Substitutions in a minibinder against an Oceanospirillum GIY-YIG protein

The binder covers a mixed surface on a GIY-YIG domain-containing protein from Oceanospirillum: several strands, the helices beside them, and a loop that presents phenylalanine and methionine. Basic side chains border this patch. All structures and binding effects described here are predicted by computation, and none is measured.

Target sequence: MADWFLYVIETDGERLYTGITTDVTRRVAEHESGKGARFMRGRKTYRLRHQQKLGSRSLALKAEYAFKQLPRHRKLYWIGQGHIPFDTDSGKIAQGA

Starting binder, 74 residues: EIEELFKKFNLSEEDKLLFFDRIERVYKNKELKEKVKKIAEEMGMSIFKLIAEYIIVPSVDFLVEDYEEWKKKQ

Computed backbone of the complex, before any changes:
């Protein structure tokens, strides 16, 4: 089975989107091409801020949920650290959670 | 209906898994379900179709925020 990654995209210098995928390069290209719902096509810039290999889809789903619950300043903090310490069982963020 | 959506939007195997994960999340959360249902009604489509079309965007929680932002720009 393919490994799952968590990724974070910044759009228009403003919004942080968290997602999971097995192929970050492909998924980012899909975002940049403007594919998706019509109300997303007005955004002009997409910048990959973070990607992190997690492994199983189960862990990735838990990690995605945990990270997106964070307030923006905490998301920026962890992105700035370059590695998010997800617990391998719960997907919760171990440091300062 | 779901099989037809998979063909219509040419969903990859990864996207099919995410589709089911996102459906489960919406239906487990009554508040989220009502918000997504309202959006689907306003756009004239089923919840399933809306989520399939939105699958490329990272999560259904952002769907609500993105729709509201887009609506302001109308």
């Amino acid at each position: 089975m393919a490994d799952w990654f968590l990724y974070v995209i910044e759009t228009d210098g403003e919004r942080l989107y968290t997602g999971i995928t097995t192929d970050v390069t492909r998924r980012v290209a899909e975002h940049e091409s403007g594919k998706g719902a019509r109300f997303m096509r007005g955004r002009k810039t997409y910048r990959l801020r973070h990607q992190q290999k997690l492994g199983s889809r189960s862990l990735a789903l838990k990690a995605e949920y945990a990270f997106k619950q964070l307030p923006r300043h905490r998301k920026l903090y962890w992105i700035g650290q370059g590695h998010i310490p997800f617990d391998t069982d719960s997907g919760k963020i171990a440091q300062g959670a | 209906e779901i099989e037809e959506l998979f063909k219509k939007f040419n969903l990859s195997e990864e996207d099919k898994l995410l589709f089911f994960d996102r459906i489960e999340r919406v239906y487990k959360n009554k508040e989220l379900k009502e918000k997504v249902k309202k959006i689907a009604e306003e756009m004239g489509m089923s919840i399933f179709k809306l989520i399939a079309e939105y699958i490329i965007v990272p999560s259904v929680d952002f769907l609500v925020e993105d729709y509201e932002e887009w609506k302001k720009k109308q």

Each variant is compared with the template, meaning the best design up to that point. Substitutions are always in the binder.

1. P58A shortens a loop residue that rests on target Y17, T18, G19 and H31. The change is computed to be neutral, so the template stays. Alanine retains only Y17, but binder V57 picks up target H31, which may compensate.

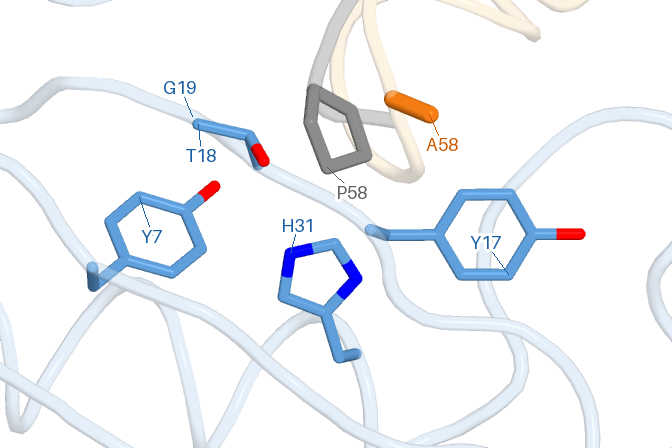
P58A near target Y17, T18, G19 and H31, with the old side chain gray, the new one orange and target residues blue. The close-ups each come from a single predicted structure, whose polar contacts are dashed; the text counts only contacts that most of the models share.

2. R25Y replaces a helix 2 arginine lying close to target K68, another positive charge. It is computed to be favorable and becomes the template. Tyrosine packs against target Y65, so the likely benefit is trading repulsion for an aromatic contact. Binder E53 also gains a salt bridge to target R38.

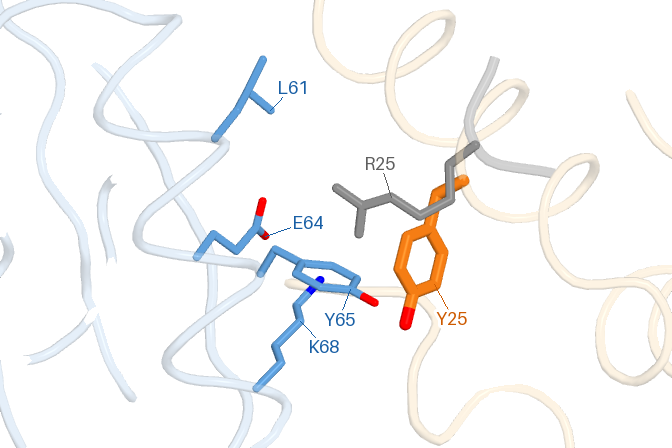
R25Y beside target Y65 and K68.

3. E14Y/R22L alters two helix 2 residues. E14 packs on target W4, hydrogen bonds to T21 and T22 and pairs with R26, while binder R22 sits near target R27. The pair is computed to be strongly unfavorable. No reliable binding pose emerges. Losing the glutamate's polar network is a plausible cause, though the substitutions are not separated.

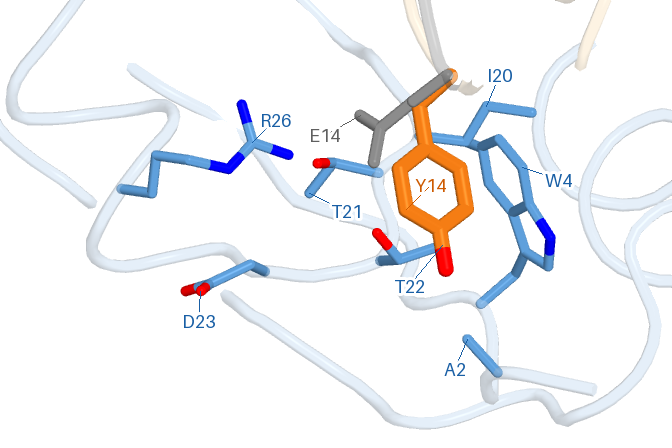
E14Y laid onto the template's pose, near target W4, T21, T22 and R26.

4. D61F swaps a helix 5 aspartate that lies against target K68. The computed effect is unfavorable. Phenylalanine contacts target Y65 and K68, but presumably that does not repay removing an acid beside a lysine. The bridge from binder E53 to target R38 also goes.

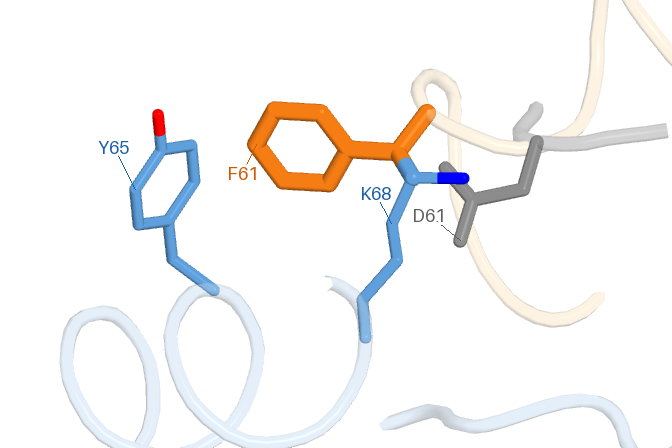
D61F with target Y65 and K68.

5. E24K/E65D changes E24, which has no lasting target contact, and helix 5 residue E65, which only grazes target R15. Together they are computed to be favorable, and both enter the template. D65 forms a salt bridge with target R15 and a hydrogen bond with Y17, while K24 stays off the interface. The shorter acid seems better placed, although neither change is tested alone.

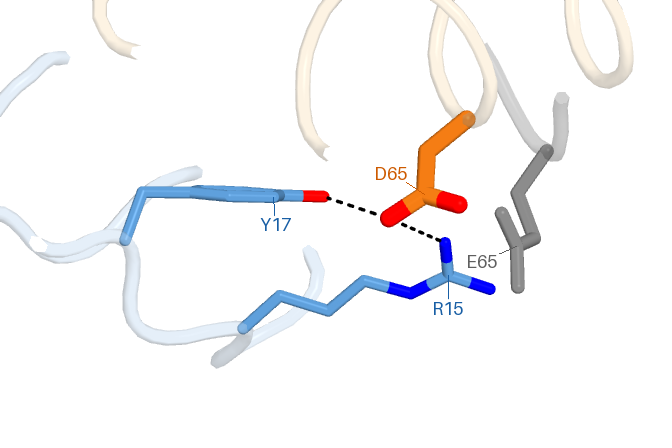
E65D next to target R15 and Y17.

6. I56W enlarges a loop residue that touches target K35 and makes a backbone hydrogen bond to H31. This variant is computed to be unfavorable. Tryptophan keeps both interactions and adds target R27 and E30, while binder Y54 loses target G36. The added contacts do not account for the setback.

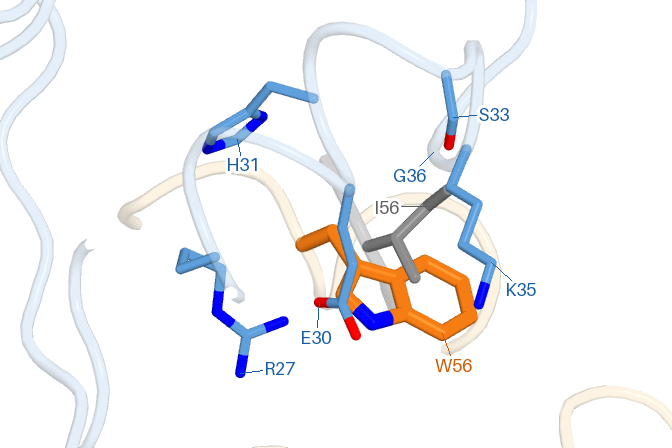
I56W among target R27, E30, H31 and K35.

7. S59K/W70I replaces a loop serine that skims target Y17, T18 and K68, and a helix 5 tryptophan resting on target F39. The result is computed to be very unfavorable, and the complex has no dependable pose. A long cation may fit poorly near target K68, or isoleucine may cover F39 less well.

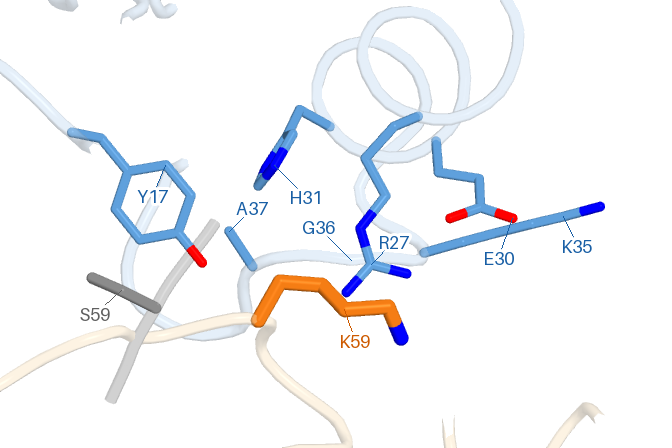
S59K with target Y17, H31 and K35 among the surrounding residues.

8. L63Y puts tyrosine in place of a helix 5 leucine packed against target F39. On its own, it is computed to be strongly unfavorable. The binder's placement becomes uncertain, suggesting that this spot cannot accommodate a larger ring with a polar tip.

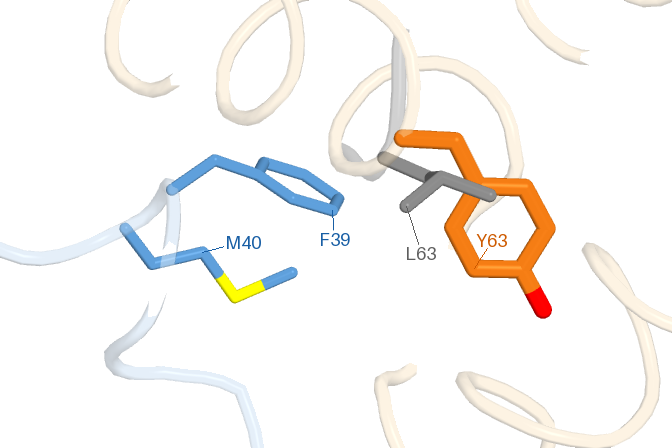
L63Y overlaid on the template's pose, beside target F39 and M40.

9. L17E/P58I changes a helix 2 leucine lying on target R57 and the loop proline, which now touches target I9 and H31. The combination is computed to be highly unfavorable. E17 does form a salt bridge with target R57, but I58 shifts to Y17 and M40, and binder I56 loses its backbone bond to H31. A branched side chain may distort the loop, though E17 could share the blame.

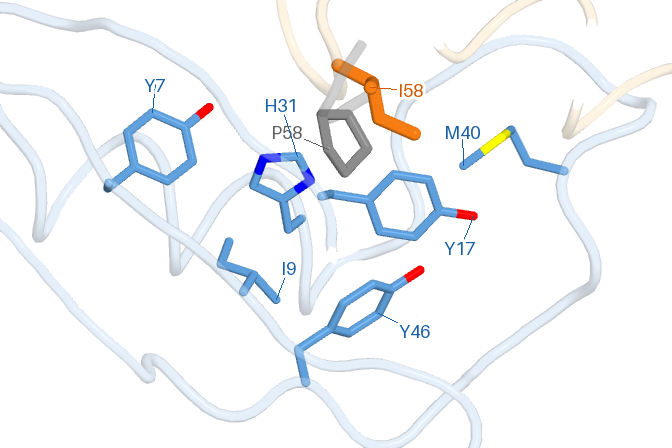
P58I amid target I9, Y17, H31 and M40.

10. I56W/D61E revisits the loop isoleucine at target H31 and K35, and lengthens the aspartate that touches target Y17 and pairs with K68. The pair is computed to be favorable and is carried forward. W56 now lies across target H31, G34, K35, A37 and M40, adding a hydrogen bond to the K35 backbone. E61 keeps the salt bridge and also packs on K68. Since I56W alone is unfavorable on the same template, D61E appears to matter, either directly or by letting the ring settle differently.

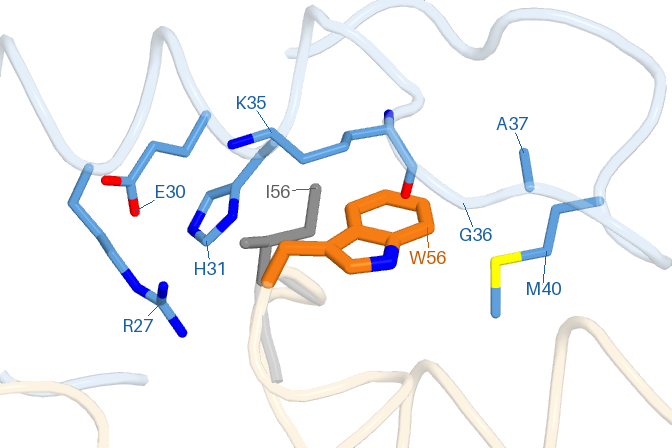
I56W near target H31, K35, A37 and M40.

11. I55V trims a loop residue whose backbone hydrogen bonds to target R27. Removing this one carbon is computed to be very unfavorable. Valine has no persistent target contact, and binder W56 loses target G34 and A37. The isoleucine probably helps hold the loop in position.

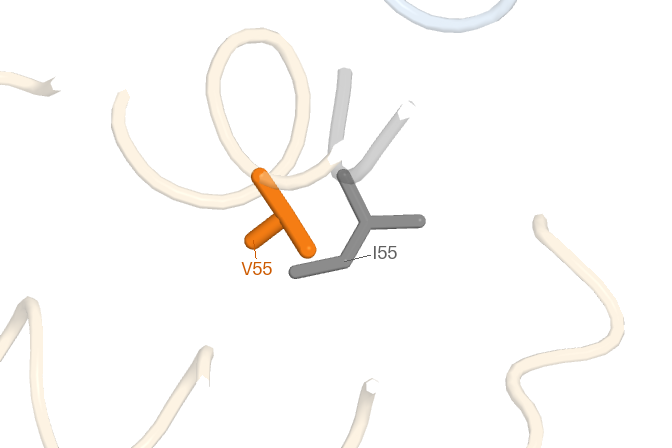
I55V, with no target residue close enough to be drawn.

12. I23V/V57L changes a helix 2 residue away from the target and a loop valine that packs on target M40 and bonds to R27 through its backbone. A large unfavorable effect is computed. L57 keeps M40 but loses the hydrogen bond, and binder W56 slips off target A37 and M40. V23 still makes no steady contact.

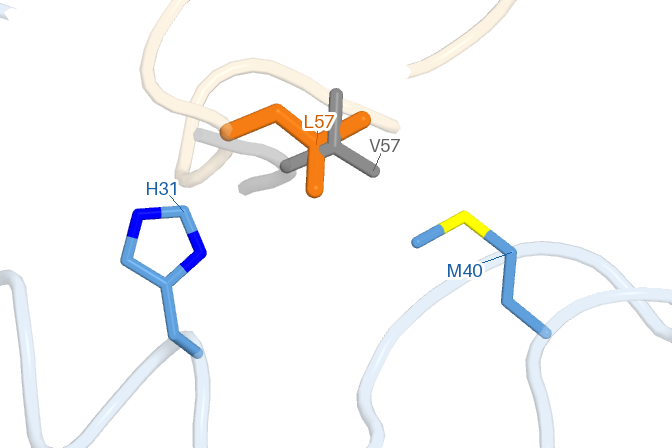
V57L beside target H31 and M40.

13. I39V/V57L pairs the same substitution at target M40 and R27 with one in helix 3, where I39 has no regular target contact. This time the computed effect is about neutral, and the template is kept. L57 again retains only M40. Leucine can therefore be tolerated, which points toward I23V in the previous variant, perhaps through the binder's internal packing.

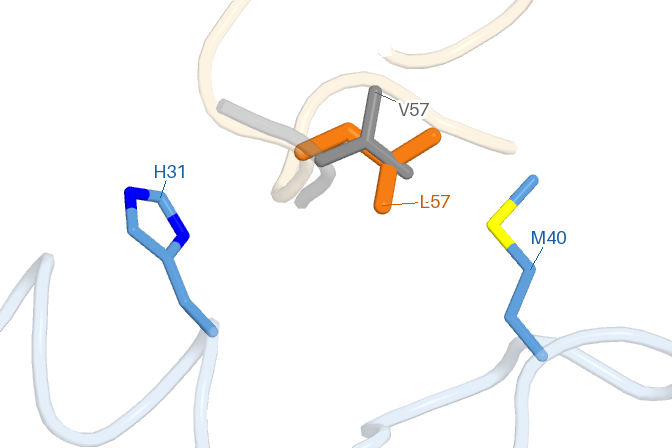
V57L with target H31 and M40 drawn.

14. W56H/D66A replaces the tryptophan spread over target H31 and the adjoining loop, and a helix 5 aspartate that touches target M40 and pairs with K44. Little change is computed, so neither is adopted. H56 keeps the backbone bond to H31 and touches E30, while A66 packs on target F39 and M40. That nonpolar contact may offset the lost interactions.

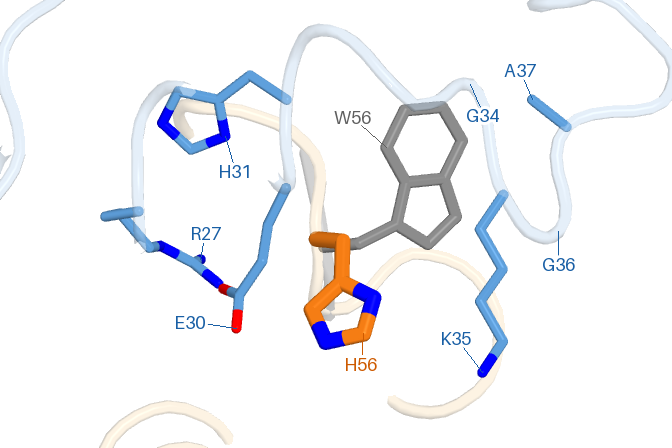
W56H near target E30, H31 and K35.

15. L17M/Y67F alters the leucine on target R57 and a helix 5 tyrosine on target F39. The variant is computed to be roughly neutral and is not retained. Both contacts survive, and methionine also reaches target W4. The tyrosine hydroxyl appears dispensable here.

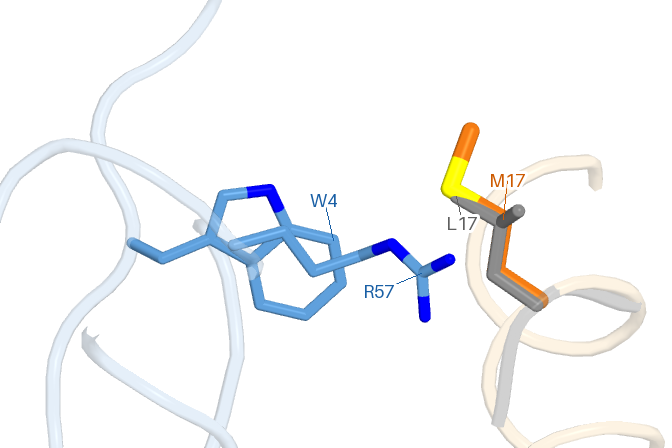
L17M between target W4 and R57.

16. E14Y/D66A removes the acid engaging target W4, T21, T22 and R26, along with the one at M40 and K44. The outcome is computed to be unfavorable. Y14 packs on target A2, W4 and T22 and bonds to the A2 backbone, but loses the threonine hydrogen bonds and the R26 bridge. A66 again touches F39 and M40. Because D66A is tolerated in variant 14, E14Y is the likelier cause.

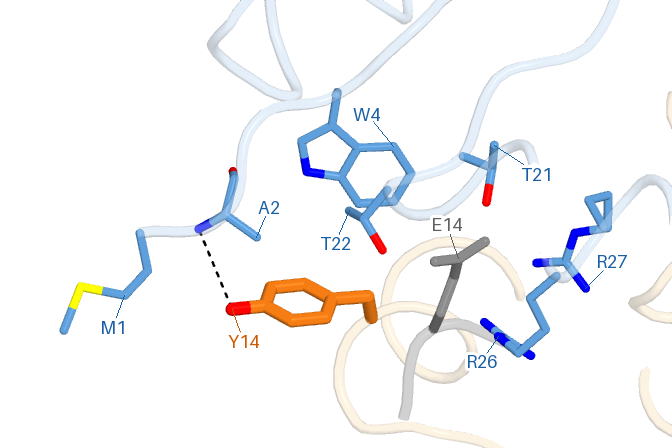
E14Y among target A2, W4, T21, T22 and R26.

17. W56Q/W70D puts polar residues in place of two tryptophans, one over target H31 through M40 and one on F39. This is computed to be unfavorable. Q56 retains just the backbone bond to H31, and D70 still touches F39. Histidine gives up similar packing in variant 14 without a net penalty, so a charge against the F39 ring may be the greater problem.

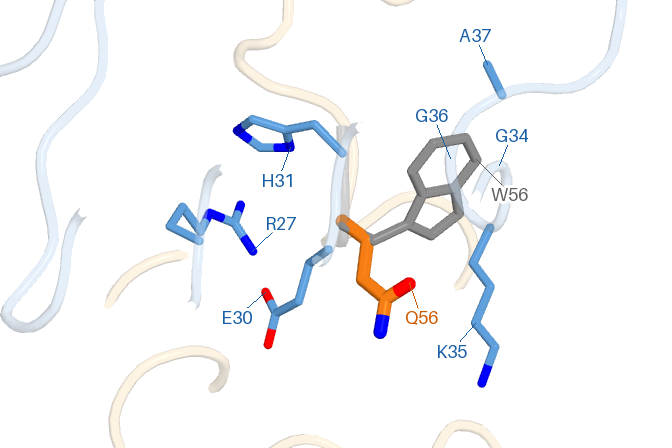
W56Q near target H31, G34, K35 and A37.

18. L17F/Y25F changes the helix 2 residues lying on target R57 and Y65. Their joint effect is computed to be strongly unfavorable. F17 contacts target W4, R57 and L61, and F25 contacts Y65 and K68, but binder D21 loses its salt bridge to R57 and sits near target E64. The bulkier F17 may displace the helix, although the missing hydroxyl at position 25 could also count.

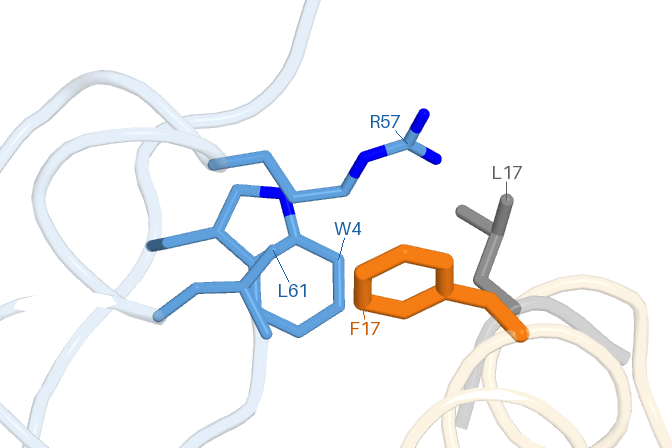
L17F with target W4, R57 and L61.

19. Y25W enlarges the ring packed on target Y65. It is computed to be very unfavorable. Tryptophan still touches Y65, and binder E61 loses its packing on target K68. So small a shift in contacts hardly explains the size of the penalty, though the indole may simply fit poorly.

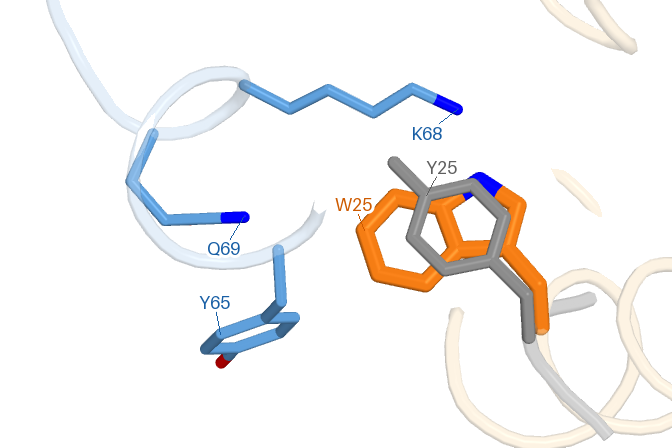
Y25W beside target Y65, K68 and Q69.

The best design overall is variant 10, which carries E24K/R25Y/I56W/D61E/E65D. It is computed to be far more favorable than the starting binder, with a confidently predicted interface.

Final sequence: EIEELFKKFNLSEEDKLLFFDRIKYVYKNKELKEKVKKIAEEMGMSIFKLIAEYIWVPSVEFLVDDYEEWKKKQ

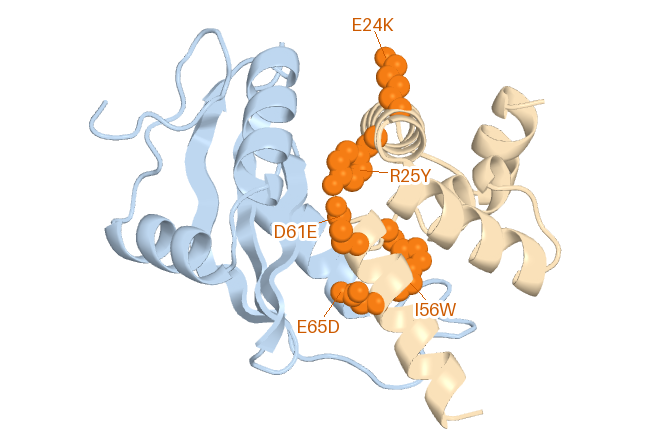
The final complex, with the target pale blue, the binder pale orange and side chains that differ from the start as orange spheres.

For this target, the predictions favor acids that reach its basic border: binder E14 at target R26 and the neighboring threonines, D21 at R57, E61 at K68 and D65 at R15 and Y17. The acid at binder position 66 seems more negotiable. Against target Y65, they favor tyrosine at position 25 over arginine or tryptophan.

Target F39 and M40 call for nonpolar cover, with leucine at binder position 63 and probably aromatic residues at 67 and 70. The binder loop does best with I55 intact and its backbone bonded to target R27 and H31, and W56 is favored only in the company of E61. Avoid extra bulk at 25 and 63 and an aromatic residue in place of the acid at 14 or 61, and be wary of trimming I23, even though it makes no steady contact with the target.